# Fitting a helical minibinder to flavin reductase

How can a small protein hold on to a surface that mixes nonpolar patches with positive charges and polar loops? Nonpolar groups favor close packing, while polar groups need partners to replace the water they lose. This is the problem posed by a site on a flavin reductase from Betaproteobacteria.

Target sequence: MTQATVDESKAFRHALGVFPTGVTVITTRDADTGRAVGLTVSSFNSVSLQPRLVLWSIARTSPNLAQFAVGKRHVIHVLSQDQGELARRFANPKLDKFEGVALSDNPQDAPPVLEGVAAHFECETESLLEGGDHWIVLSRVHHYQTHNQRPLLFWSGQLTAVGSA

Starting binder, 91 residues: SYEKINDELYEKVEKLLDDFDKGKVSKEELIKRFNYYISKMNKTRDEYKKYAEEIYKENGSNGPEGYDEFMLKAYTIAIDSFEVRLEERLQ

In silico complex, binder last:
């Protein structure tokens, strides 16, 4: 890797890390097998109030791409400040991600809903847009709920909480 | 675990940069200790990446999800942020 290439990528990733985000876990279910699927994502953002739209992005290399095709359902969970372990769990390639995880009572064919979160959005994929090495997922929200919890934050590569200074 | 090691190193680098800003550490000592910590962070990130890729390969298309880009992204951003922050102090 050349010095110029490393410096440019490093500076851009640093600049991106200056912007604090929330942390989400996005769940779905493989319609063919019934397997619960989940991944940790920090790219969630608002788009529209009418219709209710949000966005997030997923790497082109993700094995989960098929689960987010147009018309597929998923739930976006805004994690609470005490859920750093849950964020790491859904990012861990070794774990059975849902073993031992507290789930709300939910139809067995629906995407899992995690308990203890600050908010969740029940969604269906409206469209997929190309974004370089990622796909941008535009999600239509048909139900949402907030839970009066302080959110988990992601900033400069670290999981943190509001007002921890 | 990779997360615990990374968190400990992160705290050490933050303290080192803060100590330098307060005049408690010379520029020479800053560079020496920074390079040591960042070398360890890079090693941890590279080991995590290999570990994650091996689990994905072992499970193939029939197993659980592949490696999760979130943790790799987090480790990489932390390292890159620190390197830029050191460069700013050495100017």

All structures and binding outcomes here come from computation, not experiment. Each variant is made from the best design so far, the current lead, and compared with it. Edits are always in the binder.

## Variant 1: Glu3Asn and Ser81Thr

Problem: Glu3 rests against target Arg88, and Ser81 hydrogen-bonds to target His14. Assume Glu3Asn and Ser81Thr are introduced. Is binding predicted to drop?

Solution: No, it is predicted to rise, and this becomes the current lead. Both positions keep their partners, while packing on target Gly157 passes from binder Ala74 to Ala78. Threonine retains the hydroxyl and adds a methyl that may improve the fit, though either edit could be responsible.

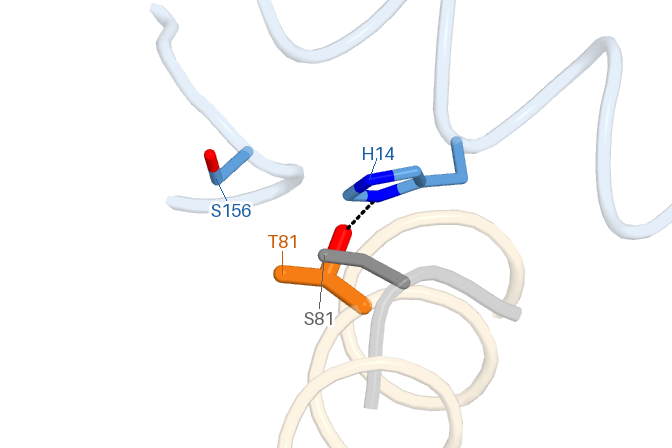
Ser81Thr with target His14 and Ser156; in close-ups, old side chains are gray, new ones orange and target residues blue. Each close-up shows one of several predicted models, with close polar atoms joined by dashes; the discussion ignores those that don't recur across predictions.

## Variant 2: Asp80Glu and Val84Thr

Problem: Asp80 touches target Lys10 and forms a salt bridge with target Arg13; Val84 lies against target His14. Does this variant weaken or strengthen the predicted association?

Solution: It weakens it in the model. Glu80 keeps the salt bridge, but Thr84 leaves His14. The binder's first helix trades target Arg88 for Gln158 and Leu159, and binder Thr81 loses its hydrogen bond. A longer acid or a more polar position 84 may unsettle the fit.

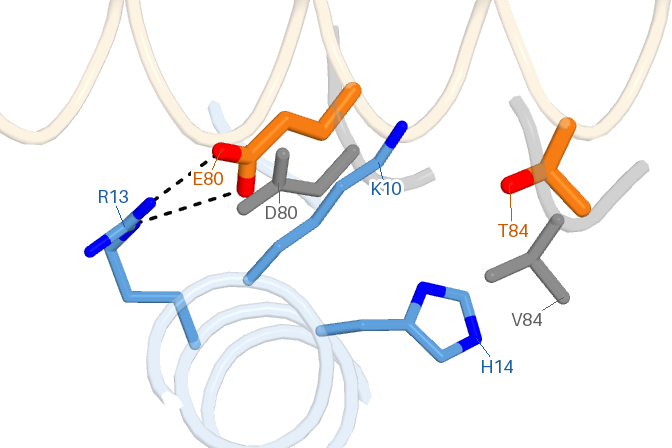
Asp80Glu and Val84Thr with target Lys10, Arg13 and His14.

## Variant 3: Ala52Leu, Phe70Tyr and Lys73Arg

Problem: Ala52 grazes target Pro93, and Lys73 hydrogen-bonds to target Ser42. Phe70 nestles among target Thr40, Ser42, Ala91, Phe154 and Leu159. What is your best estimate: do these edits strengthen, weaken or preserve binding?

Solution: They weaken it greatly, by this estimate, and no reliable pose emerges. All three add bulk. Tyrosine's hydroxyl may not suit the largely nonpolar pocket, but its effect is not isolated.

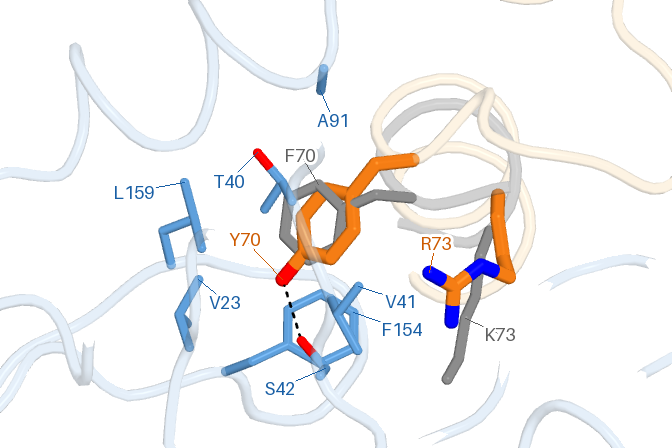
Phe70Tyr and Lys73Arg with target Thr40, Ser42, Ala91, Phe154 and Leu159.

## Variant 4: Phe70His, Phe82Tyr and Glu83Gln

Problem: Phe70 fills that pocket, Phe82 brushes target Gln158, and Glu83 forms a salt bridge with target Lys10. Should we expect these edits to boost binding?

Solution: No, expect a steep decline. The model cannot place the binder with confidence. Putting a polar ring in the pocket and removing the charge at 83 are both plausible costs.

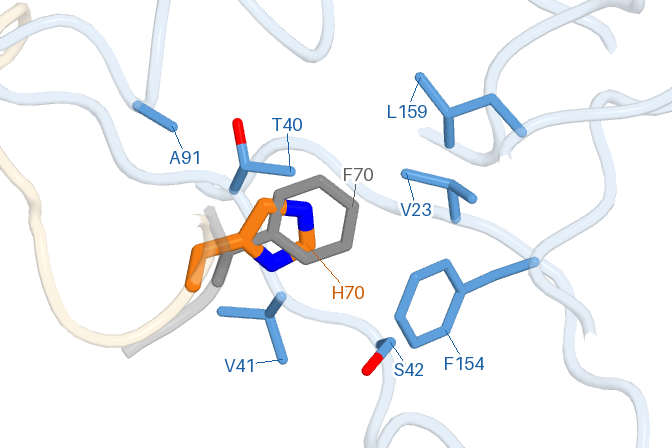
Phe70His, laid onto the earlier design's pose, with target Thr40, Ser42, Ala91, Phe154 and Leu159.

## Variant 5: Tyr48Phe and Ala78Thr

Problem: Tyr48 hydrogen-bonds to the backbone of target Ala91 and leans on target Pro93; Ala78 touches target Gly157. Assume both edits are made. Is binding predicted to drop?

Solution: No, it is predicted to rise, and both carry forward. Phe48 loses the hydrogen bond but stays on Pro93. Thr78 hydrogen-bonds to target Gln158 and the Gly157 backbone, which probably outweighs that loss.

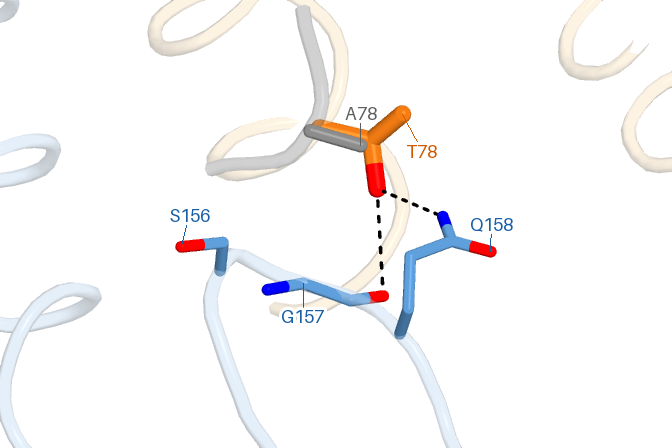
Ala78Thr with target Ser156, Gly157 and Gln158.

## Variant 6: Met71Tyr and Asp80Trp

Problem: Met71 lies against target Arg88 and Ala91, while Asp80 pairs with target Arg13 beside Lys10. Does this variant weaken or strengthen the predicted association?

Solution: It weakens it severely, leaving no dependable modelled pose. Tryptophan cannot form the salt bridge, and either large ring may crowd the target's helices.

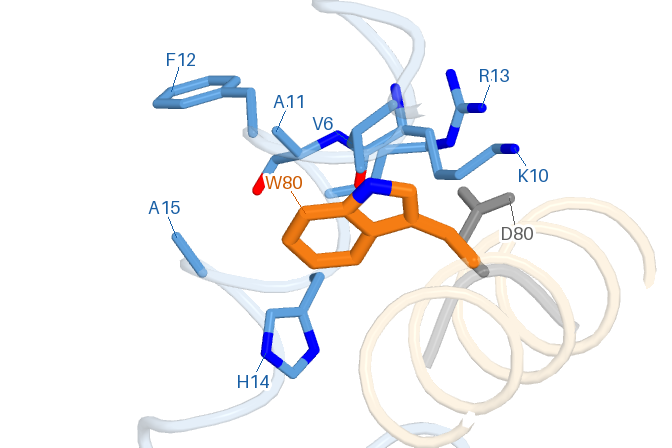
Asp80Trp, laid onto the earlier design's pose, with target Lys10, Arg13 and His14.

## Variant 7: Asp7His and Gly63Asp

Problem: Asp7 forms a salt bridge with target Arg88, and Gly63, in a binder loop, only skims target Pro63. By your best estimate, is binding strengthened, weakened or preserved?

Solution: Weakened, by this estimate. Neither new residue holds a steady contact, and binder Asp68 leaves target Leu39. The lost salt bridge is a likely cost, and replacing glycine may also strain the loop.

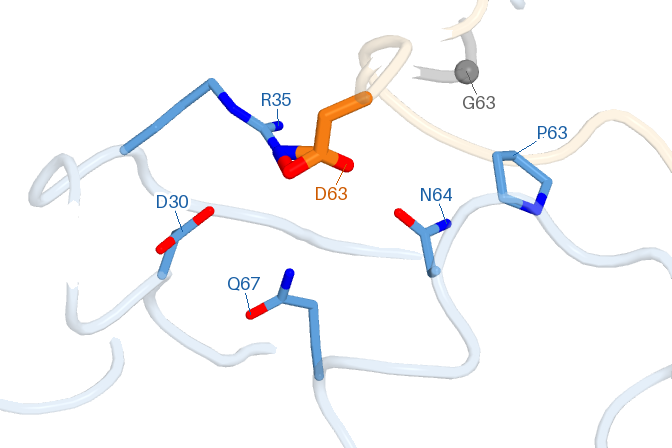
Gly63Asp with target Arg35, Pro63 and Asn64.

## Variant 8: Ile55Val and Glu87Asp

Problem: Ile55 sits on target Pro93, while Glu87 has no lasting partner in the current lead. Should we expect shortening both to boost binding?

Solution: No, expect essentially no change, so the current lead stays. Val55 still reaches Pro93, and Asp87 is likewise unpaired. The edits apparently remove little that this pose uses.

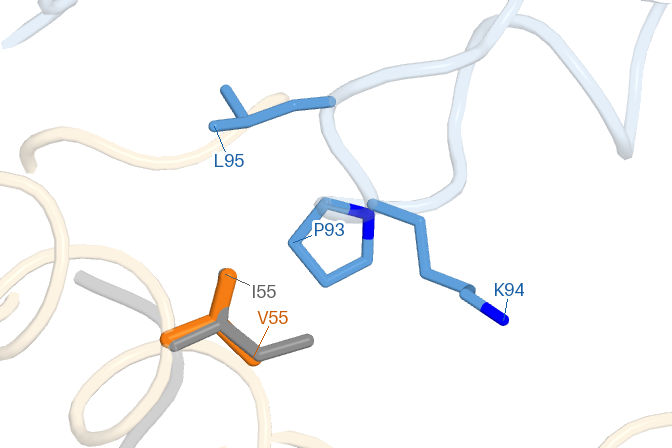
Ile55Val with target Pro93, Lys94 and Leu95.

## Variant 9: Tyr67Phe and Ala74Pro

Problem: Loop residue Tyr67 lightly touches target Pro63, Pro93 and Lys97; Ala74 rests on target Phe154. Assume both are replaced. Is binding predicted to drop?

Solution: Yes, it is predicted to drop. Pro74 stays on Phe154, but Phe67 has no steady partner. The pose shifts, taking binder Phe48 and Tyr51 off Pro93. Proline lacks the backbone hydrogen a helix needs and may distort the third helix.

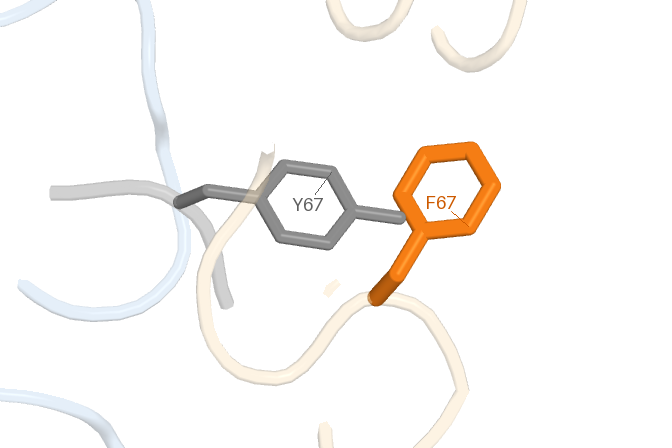
Tyr67Phe, with the old binder laid onto the new pose and no target residue near enough to draw.

## Variant 10: Tyr51Glu and Ile77Thr

Problem: Tyr51 contacts target Pro93, and Ile77 covers target Phe154, Ser156 and Gly157. Does this variant weaken or strengthen the predicted association?

Solution: It strengthens it in the model and becomes the current lead. Glu51 forms a salt bridge with target Lys94, a plausible source of the gain. Thr77 keeps Ser156 and Gly157, while binder Lys73 takes up packing on Phe154.

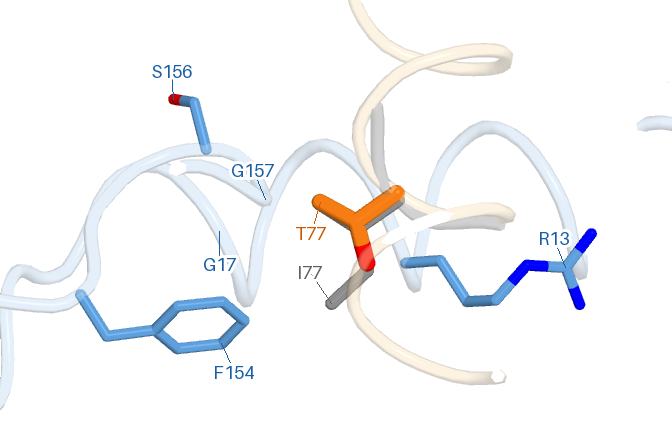
Ile77Thr with target Phe154, Ser156 and Gly157.

## Variant 11: Asp7Gly and Ala52Val

Problem: Asp7 pairs with target Arg88, and Ala52 just reaches target Pro93. What is your best estimate: is binding strengthened, weakened or preserved?

Solution: Weakened, by this estimate. Val52 now presses on Pro93, but binder Tyr56 loses its contact there. Gly7 gives up the salt bridge and may loosen the first helix. A new bridge from binder Glu65 to target Arg35 apparently fails to compensate.

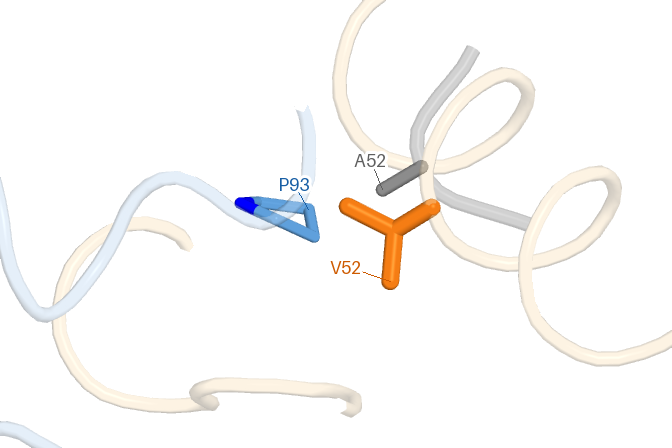
Ala52Val with target Pro93.

## Variant 12: Tyr10Trp and Glu87Asp

Problem: Binder Tyr10 lies against target Gln158, and in the current lead Glu87 now forms a salt bridge with target Lys10. Should we expect these edits to boost binding?

Solution: No, expect a large decline. Trp10 keeps Gln158, but the pose shifts, Asp87 is unpaired, and binder Asp7 separates from target Arg88. The larger ring may displace the binder. Glu87Asp appeared harmless in variant 8, but there it had no salt bridge to lose.

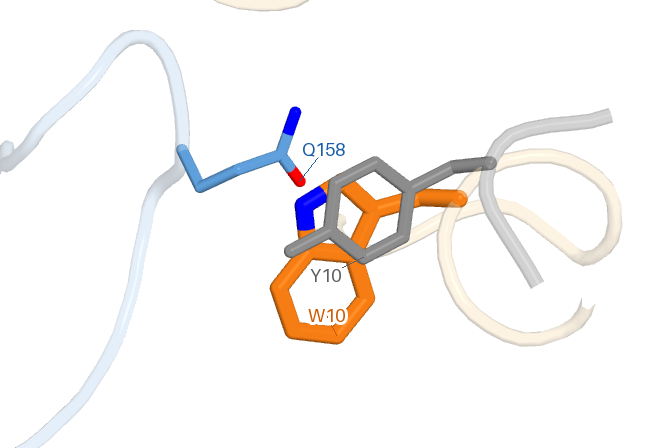
Tyr10Trp with target Gln158.

## Variant 13: Glu51Trp and Glu69Met

Problem: Glu51 pairs with target Lys94, and Glu69 hydrogen-bonds to target His134. Assume both edits are introduced. Is binding predicted to drop?

Solution: Yes, it is predicted to drop sharply. Trp51 spreads over target Asn92, Pro93 and Lys94, and Met69 moves to Pro93. This nonpolar packing seems a poor substitute for the lost polar pairings.

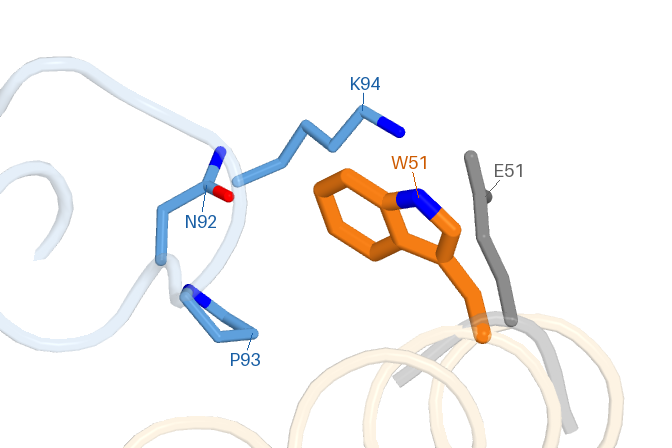
Glu51Trp with target Asn92, Pro93 and Lys94.

## Variant 14: Glu69Ser and Phe70Arg

Problem: Glu69 bonds to target His134, and Phe70 occupies the pocket beside target Phe154 and Leu159. Does this variant weaken or strengthen the predicted association?

Solution: It weakens it drastically, with no trustworthy pose in the model. Arginine would bring a charge into largely nonpolar surroundings, and serine may be too short to reach His134.

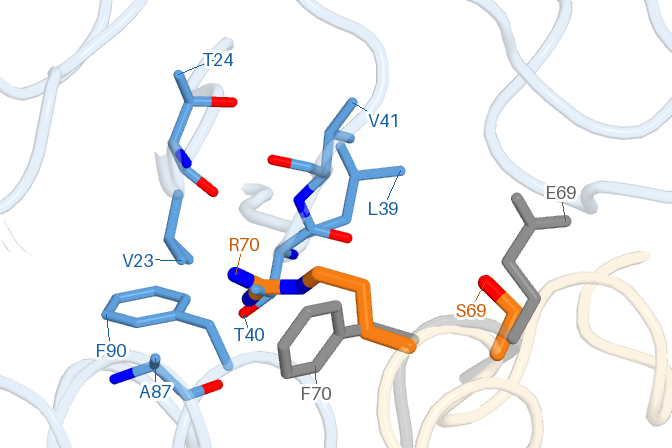
Phe70Arg and Glu69Ser, laid onto the earlier design's pose, with target Val23, Leu39, Thr40 and Phe90.

## Variant 15: Asn59Lys, Tyr67Asp and Met71Leu

Problem: Asn59 has no steady partner, Tyr67 rests on target Pro63, and Met71 contacts target Arg88 and Ala91. By your best estimate, is binding strengthened, weakened or preserved?

Solution: Strengthened, by this estimate, and all three edits are kept. Asp67 touches target Leu39 and hydrogen-bonds to target Ser62 and Asn64, which Phe67 could not do with its ring. Leu71 adds target Asn92 to its contacts, while Lys59 remains free. The new hydrogen bonds and packing may both contribute.

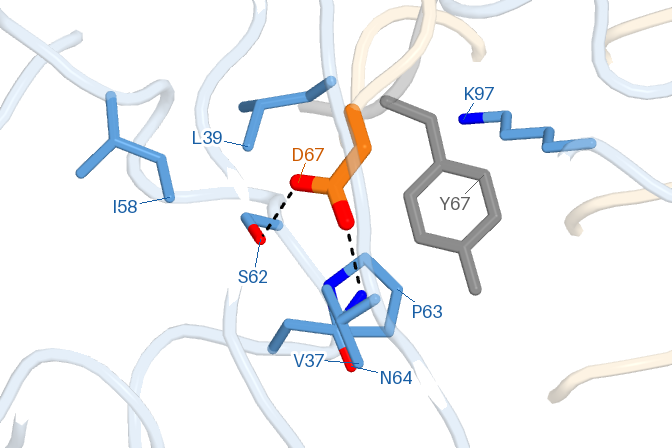
Tyr67Asp with target Leu39, Ser62, Pro63 and Asn64.

## The resulting design

Variant 15 is the best overall, with a confidently modelled interface and predicted binding far above the start. It carries Glu3Asn, Tyr48Phe, Tyr51Glu, Asn59Lys, Tyr67Asp, Met71Leu, Ile77Thr, Ala78Thr and Ser81Thr.

Final binder: SYNKINDELYEKVEKLLDDFDKGKVSKEELIKRFNYYISKMNKTRDEFKKEAEEIYKEKGSNGPEGDDEFLLKAYTTTIDTFEVRLEERLQ

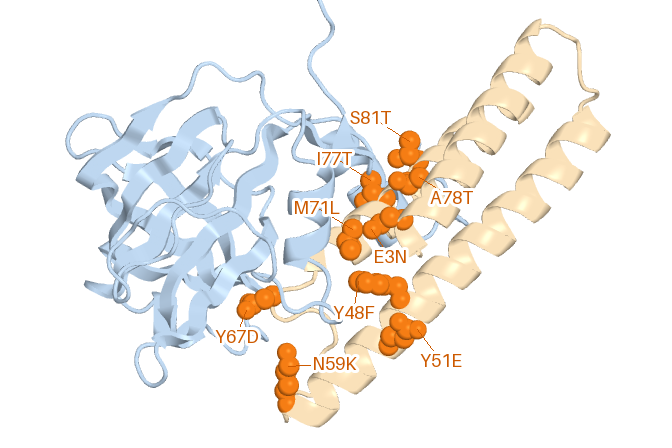
The final complex, with the target pale blue, the binder pale orange and side chains that differ from the start as orange spheres.

## What this target wants

Because edits came in groups, these preferences are inferences. The predictions favor phenylalanine at binder position 70, in the pocket by target Phe154 and Leu159. Around it, they favor nonpolar side chains: Leu71 on target Ala91, Ala74 on target Phe154, and Phe48 and Ile55 on target Pro93. Farther out, binder Val84 packs against target His14, and binder Tyr10 against target Gln158.

They also favor acids facing the target's positive charges: binder Asp7 with Arg88, Glu51 with Lys94, Asp68 with Lys97, Asp80 with Arg13, and Glu83 and Glu87 with Lys10. The target's other polar groups suit hydrogen bonds from binder Asp67, Glu69, Lys73, Thr78 and Thr81.

The predictions argue against polar or charged replacements for Phe70, removing paired acids, and proline within the third helix. Variants that enlarge position 52 or put tryptophan at 10, 51 or 80 also fare worse, so extra bulk is best treated with caution.